The target is a DUF7674 family protein from Paenibacillus.

Target sequence: MPEIIKLLSENRNNKLLESIFDYFEEVSNCKDDHLINSIFSVAVLEILGNDEKILRAAQEYMGPKTMQLQLEADRGLGRIR

Starting minibinder sequence: MSEIEKVKKEVEEKAKELKKLAKTERGKEMVDFIYGLVIYAIEKHGVDDIDEVLDVAESLLKSFKKKGFIKINN

Structure prediction before any mutation:
Amino acid sequence: MPEIIKLLSENRNNKLLESIFDYFEEVSNCKDDHLINSIFSVAVLEILGNDEKILRAAQEYMGPKTMQLQLEADRGLGRIR
Amino acid sequence: MSEIEKVKKEVEEKAKELKKLAKTERGKEMVDFIYGLVIYAIEKHGVDDIDEVLDVAESLLKSFKKKGFIKINN
Repeated sequence: MPEIIKLLSENRNNKLLESIFDYFEEVSNCKDDHLINSIFSVAVLEILGNDEKILRAAQEYMGPKTMQLQLEADRGLGRIR
Repeated sequence: MSEIEKVKKEVEEKAKELKKLAKTERGKEMVDFIYGLVIYAIEKHGVDDIDEVLDVAESLLKSFKKKGFIKINN
């Protein structure tokens, strides 16, 4: 995750960020609850939600399902957005 | 074998080796998630950004190793 956060903060290599978040949207639309709840949410969404500035930058690349899951993860962690 | 296919094969073989080192099924699934990202990026962009894609993959692996999801011998 530190490298994704660096890319977001520097706004570098927008094509790579688009590909990363396109992959995340495919994962978000997967009907595998274990993958989403045990891996994607913990590995990506919780970490993106730690810093509001980084989250806002990431939201520029998020698809609609990833955005929904991000809000659910933040709500589940008691974060106010 | 094209450069793209060669790199994809190398990535898949590295993922297989890391999965042998993972002590849990969750660790194996995490390796698959991370290298799935690498393969996806190669298919979209070719190998032009491969070093940066691999840096992203390694940073994800490092974060999960620190949290105890994956135990990998260095």

Every structure and binding effect described here comes from computation, not from measurement.

The first step changes the binder by V56A, and the predicted result is weaker binding. In the starting design, V56 sits on the binder's third helix and rests against E3 and I4 of the target. With alanine there, the model cannot place the binder with confidence. Losing valine's branch probably leaves too little side chain to fill this spot. The starting design remains the parent, the best design so far and the one that receives the next edit.

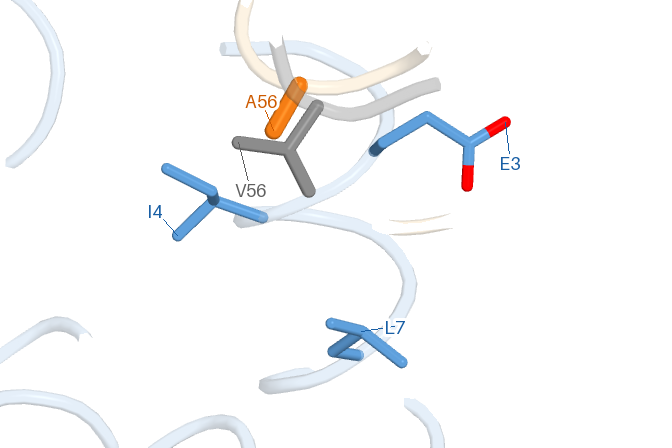
V56A beside target residues E3, I4 and L7, with the old side chain in gray, the new one in orange and the target's residues in blue. These views use one predicted model apiece and draw its polar contacts as dashes; some don't hold up in repeat predictions, and the text doesn't count them.

With Y40W and S63N together, affinity is estimated to be close to the parent's. Y40, on the binder's second helix, lies against the target's D22, Y23 and E26 and hydrogen-bonds to E26. Tryptophan covers the same residues but bonds to the backbone of target S19 instead, which looks like an even trade. Binder position 63 only grazes the target as either serine or asparagine. Neither edit is kept.

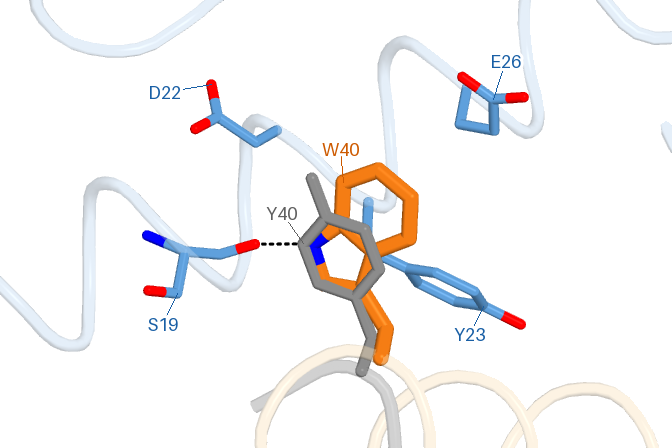
Y40W with target residues S19, D22, Y23 and E26.

Next, E29Y and S59R are predicted to weaken binding. In the parent, E29 on the second helix hydrogen-bonds to target H34 and leans on I39, while S59 on the third helix bonds to the backbone of target M1. The variant has no reliable bound structure. Both edits put a much larger side chain in place of a hydrogen-bonding one, so crowding is plausible, but either could be responsible. Both are dropped.

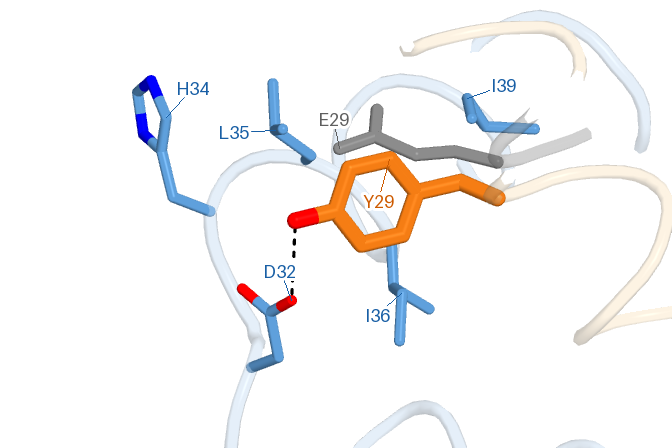
E29Y with target residues D32, H34, L35, I36 and I39.

The F33N variant underperforms the parent in predicted binding. F33 reaches from the binder's second helix into a hydrophobic cluster formed by the target's Y23, F24, V27, I39, F40 and V44. Asparagine is small and polar, a poor substitute for a ring in such greasy surroundings, and no convincing complex emerges. The phenylalanine, which appears to be an anchor, stays.

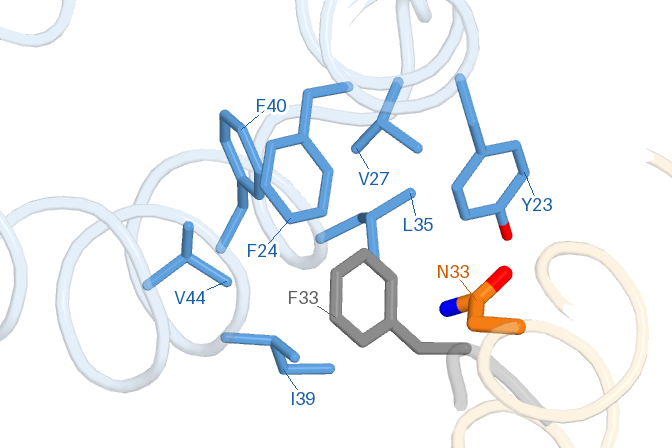
F33N with target residues Y23, F24, V27, L35, I39, F40 and V44.

The binder is then changed by E29R, Y40E, E52L and V56M, and the modelled effect is a loss of binding strength. The model finds no dependable placement, so only the old contacts offer clues. Y40E swaps a ring for a negative charge beside the target's acidic D22 and E26. E52L, on the third helix, gives up a salt bridge to target R12 and a hydrogen bond to N13, while the other edits disturb the contacts near target H34 and I4. The blame cannot be assigned, and the whole set is discarded.

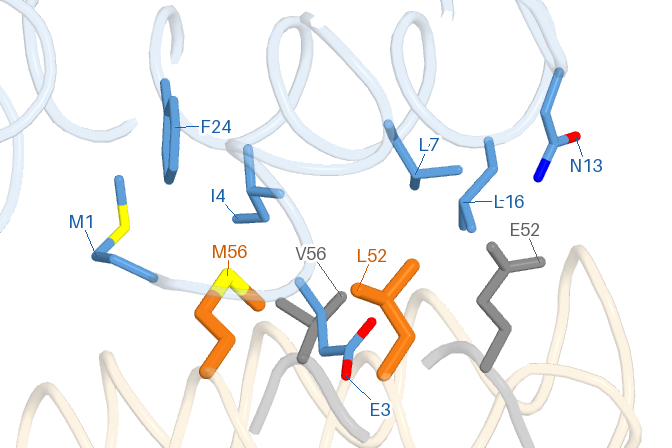
E52L and V56M with target residues including E3, I4, L7, N13 and L16.

For M30A, affinity is estimated to be higher than the parent's. M30, on the second helix, presses on target I39, which alanine only brushes. Nearby, binder F33 picks up target L35 and binder L37 gains a backbone hydrogen bond with target Y23, although binder E29 leaves I39 and moves near the like-charged target D32. One reading is that removing the long methionine lets the helix settle more snugly. M30A is carried into the new parent.

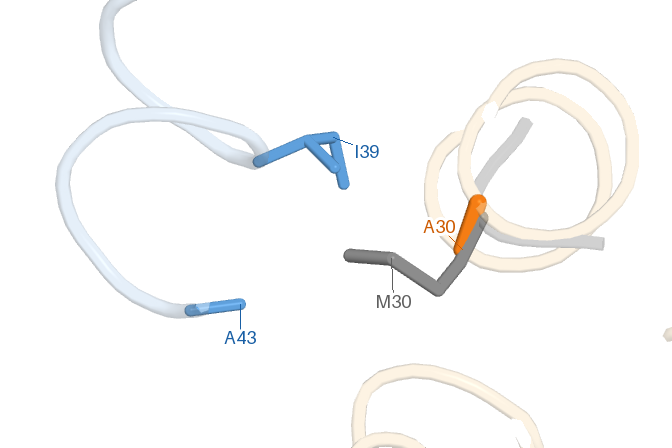
M30A with target residues I39 and A43.

The combination of R26N, Y40H, L60R and S63E is predicted to weaken binding sharply. In the parent, R26 and S63 hydrogen-bond to the target's backbone at S38 and M1, Y40 spreads across the target's S19, D22, Y23 and E26, and L60 nestles against its M1 and I4. The variant's position on the target is too uncertain to read. A charged arginine in leucine's hydrophobic spot is a reasonable suspect, though no edit is isolated. None is kept.

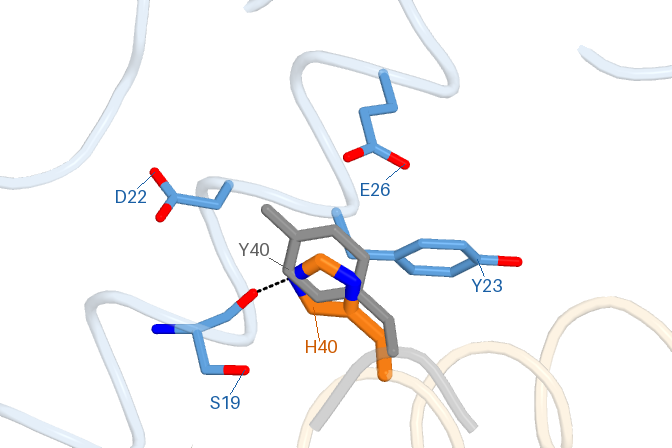
Y40H with target residues S19, D22, Y23 and E26.

A variant with L37F, V53N, F64Y and F69L parallels the parent in predicted binding. On the second helix, F37 keeps leucine's contacts with target I20 and Y23 and adds S19. On the third, position 53 only skims target L16 either way, and Y64 retains target I39 and A43 while adding a hydrogen bond to the I39 backbone. In the binder's loop, L69 sits more loosely on target V42 and A43 than phenylalanine does. Gains and losses may cancel, and the parent stands.

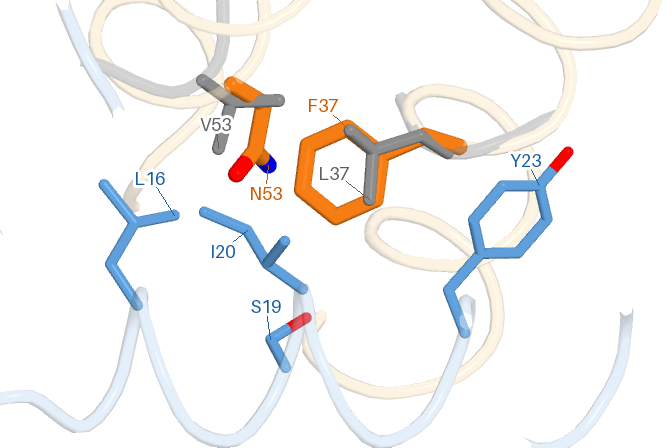
L37F and V53N with target residues L16, S19, I20 and Y23.

The next step introduces A41L and L60M, and stronger binding is predicted. A41, on the second helix, has no consistent contact, whereas leucine reaches the target's L16, S19 and I20. M60, on the third helix, touches target M1 and I4 just as leucine does. Elsewhere, binder K67 gains a salt bridge to target E46, while hydrogen bonds to target K15 and N13 disappear. Filling unused hydrophobic space at position 41 is the likeliest explanation, but the edits are only tested together. Both join the parent.

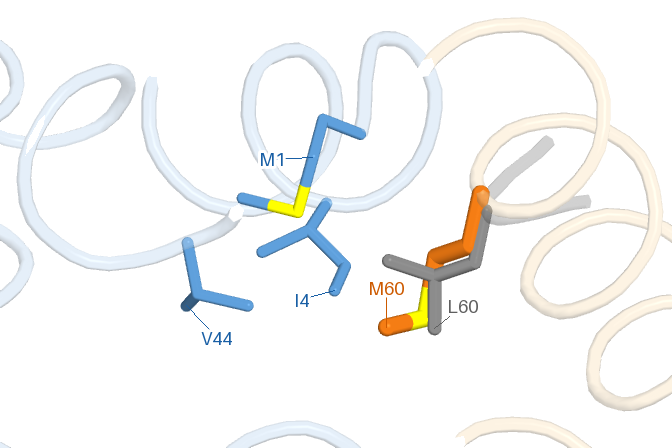
L60M with target residues M1, I4 and V44.

With D55E, estimated affinity stays near the parent's. D55 sits on the binder's third helix against target E3, one negative charge beside another. Glutamate is longer but keeps both the contact and the presumed repulsion, so the edit is left behind.

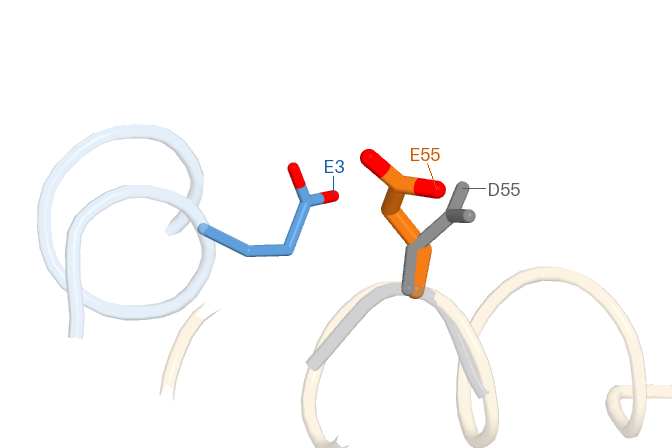
D55E with target residue E3.

E29D is predicted to leave binding essentially unchanged. The parent's E29 hydrogen-bonds to target H34 but also lies near the acidic target D32. The shorter aspartate withdraws from both, making only glancing contact with target H34 and I39. Losing a bond and easing a repulsion may balance out. Glutamate stays.

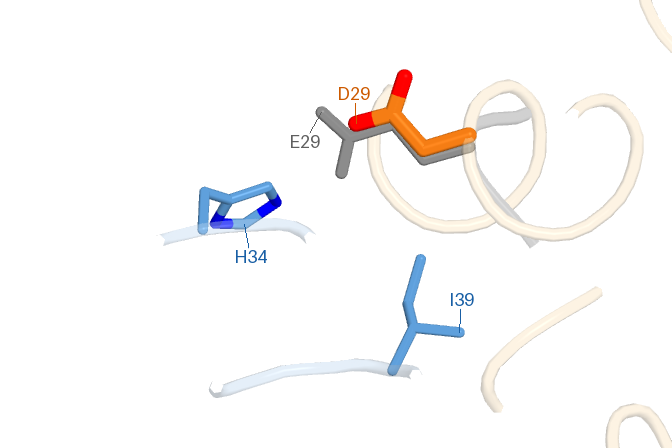
E29D with target residues H34 and I39.

The K67R variant matches the parent in modelled binding. K67, on the third helix, touches target A43 and I47 and forms a salt bridge with E46. Arginine keeps the bridge and the I47 contact and adds a hydrogen bond to the backbone of target V42, while binder S63 loses its hold on target M1. The exchange brings no apparent benefit and is not adopted.

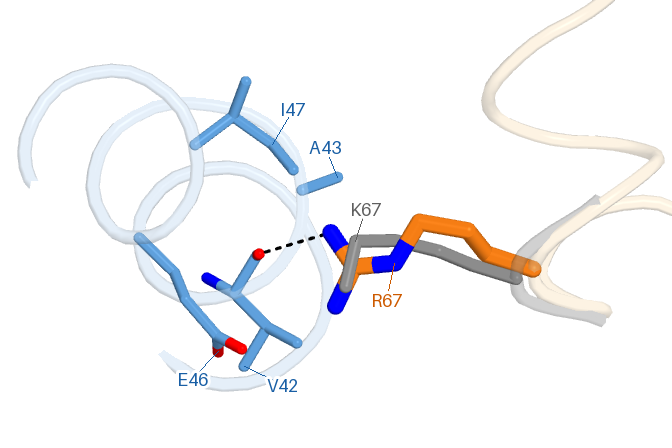
K67R with target residues V42, A43, E46 and I47.

The binder is changed by E52L, this time alone, with no net effect on predicted binding. In the current parent, E52 touches target L16 and lies near the like-charged E3. Leucine removes that charge and contacts the target's E3, L7 and L16. This looks favorable on paper, and the contacts do not explain why it fails to help. The parent keeps E52.

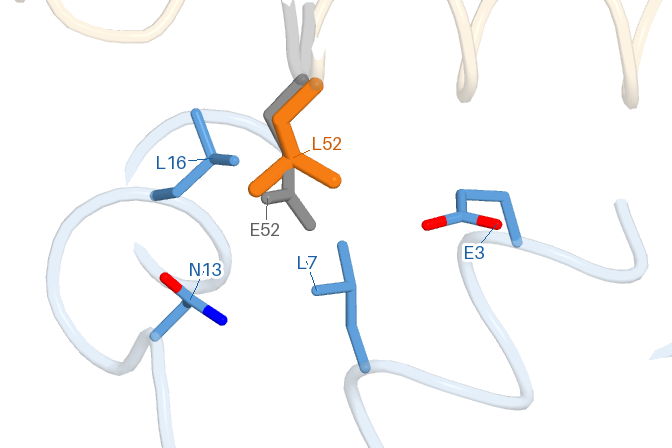
E52L with target residues E3, L7, N13 and L16.

For G36M, L41R, F64V and F69A together, affinity is estimated to be far below the parent's. Methionine adds bulk where binder G36 lies just off target Y23, and arginine brings a charge to where L41 meets target L16 and I20. The other edits strip away the rings that cover the target's I39, V42 and A43. No trustworthy complex results. Any of these changes could spoil the hydrophobic fit, and all are dropped.

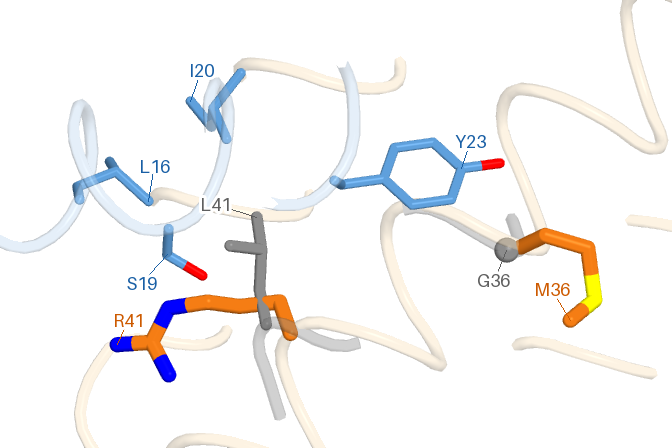
L41R and G36M with target residues L16, S19, I20 and Y23.

On its own, Y40W is predicted to make little difference to binding. Binder Y40 now rests on the target's S19, D22 and Y23. Tryptophan keeps D22 and Y23, reaches E26 and again hydrogen-bonds to the S19 backbone. Either large aromatic seems able to cover this partly polar surface, and tyrosine remains.

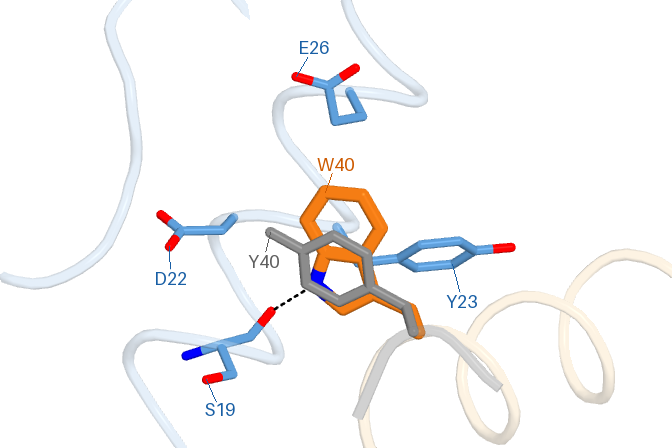
Y40W with target residues S19, D22, Y23 and E26.

The F69L variant outperforms the parent in predicted binding. The loop phenylalanine lies on target V42 and A43, whereas leucine shifts to I39. Binder F64 gains contact with target V44 and binder K67 with target V42, although binder S63 loses a hydrogen bond. The smaller side chain may let its neighbors repack. The same edit was part of a neutral group in an earlier parent, so its value may depend on context. Here it is carried forward.

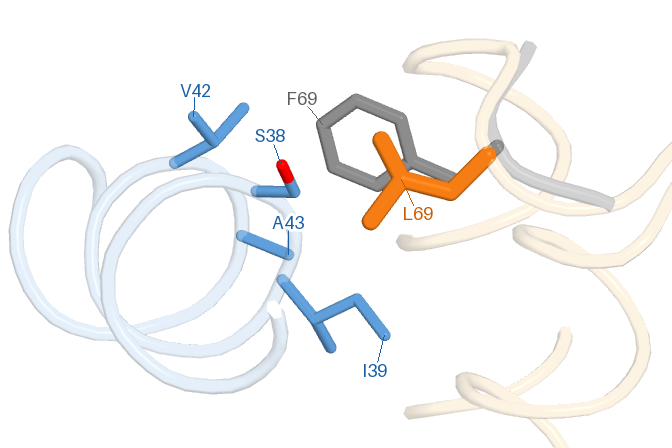
F69L with target residues S38, I39, V42 and A43.

The binder next receives F64W, and predicted binding falls steeply. F64, on the third helix, fits against target A43 and V44. Tryptophan touches I39 and A43 and even hydrogen-bonds to the A43 backbone, but it loses V44. Other contacts go too: binder F33 with target L35, binder M60 with target I4 and binder S63 with target M1. Tyrosine was tolerated here within a group of edits, so the wider double ring may be prying the interface apart. F64 stays.

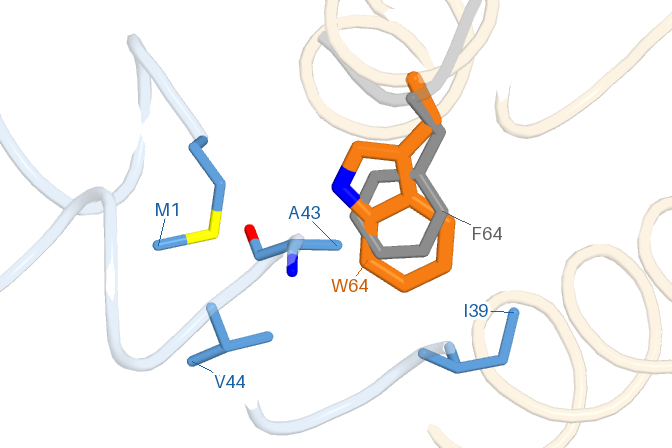
F64W with target residues M1, I39, A43 and V44.

With R26D, D55K, V56I and K67M, affinity is estimated to exceed the parent's. On the second helix, D26 hydrogen-bonds to target H34, replacing arginine's bond to the target S38 backbone, while binder E29 gives up H34 and settles on target L35 and I39. K55 turns the like-charge pairing with target E3 into a salt bridge, though it approaches the positive target K6. I56 keeps target E3 and I4 and trades I20 for L7 and L16. M67 retains target V42 and A43 but forfeits I47 and the salt bridge to E46. Better charge matching and fuller packing are plausible causes, but no edit can take individual credit. All four enter the parent.

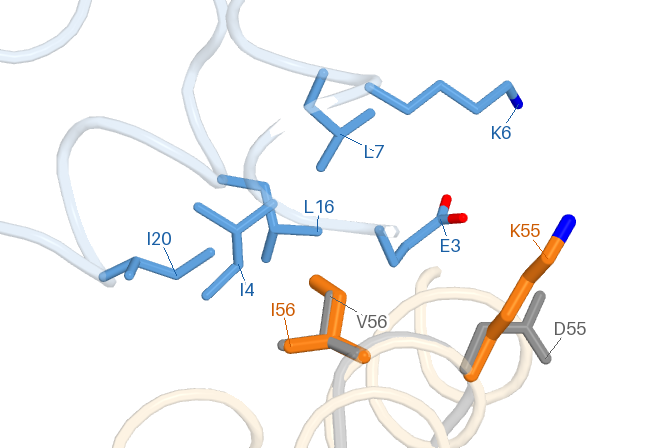
V56I and D55K with target residues E3, I4, K6, L7, L16 and I20.

E29Q is predicted to leave binding about where it is. Glutamine keeps glutamate's contacts with target L35 and I39 and replaces the like-charge pairing with target D32 by a hydrogen bond. As with E29D, easing this apparent repulsion brings no clear gain, so it may cost little to begin with. The edit is not kept.

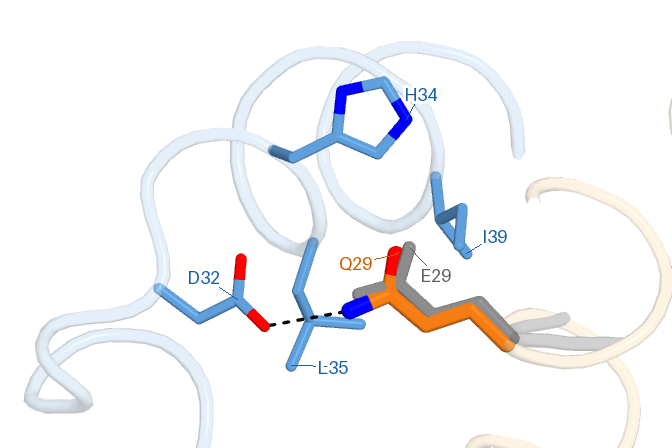
E29Q with target residues D32, H34, L35 and I39.

The best design overall carries R26D, M30A, A41L, D55K, V56I, L60M, K67M and F69L. Its interface is modelled with confidence, and it is predicted to bind far better than the starting design.

Final sequence: MSEIEKVKKEVEEKAKELKKLAKTEDGKEAVDFIYGLVIYLIEKHGVDDIDEVLKIAESMLKSFKKMGLIKINN

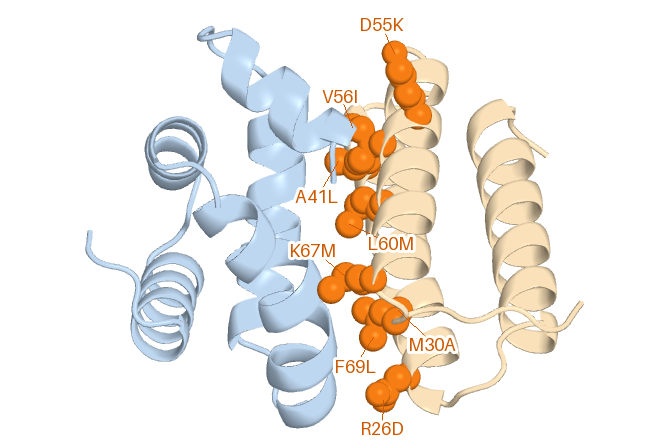
The whole final complex, with the target in pale blue, the binder in pale orange and the side chains that differ from the start as orange spheres.

The predictions favor a binder that covers this target's hydrophobic surface with carefully sized side chains. On the binder's second helix, that means phenylalanine at 33 in the cluster around target Y23, F24 and F40, leucines at 37 and 41 against target I20, a large aromatic at 40 and a small residue at 30. On the third helix, the predictions favor a branched hydrophobic residue at 56 against target I4, a nonpolar one at 60 and a single aromatic ring at 64 over target A43, followed by leucine at 69 in the loop.

Around the edges, the best design pairs binder D26 with target H34 and binder K55 with target E3, though neither edit is tested alone, and removing the negative charge at binder position 29 or 52 brings no predicted gain by itself. The clearest things to avoid are a small polar residue at 33, alanine at 56 and tryptophan at 64. Charged residues at 40, 41 or 60 also look risky, although that evidence comes only from combined edits.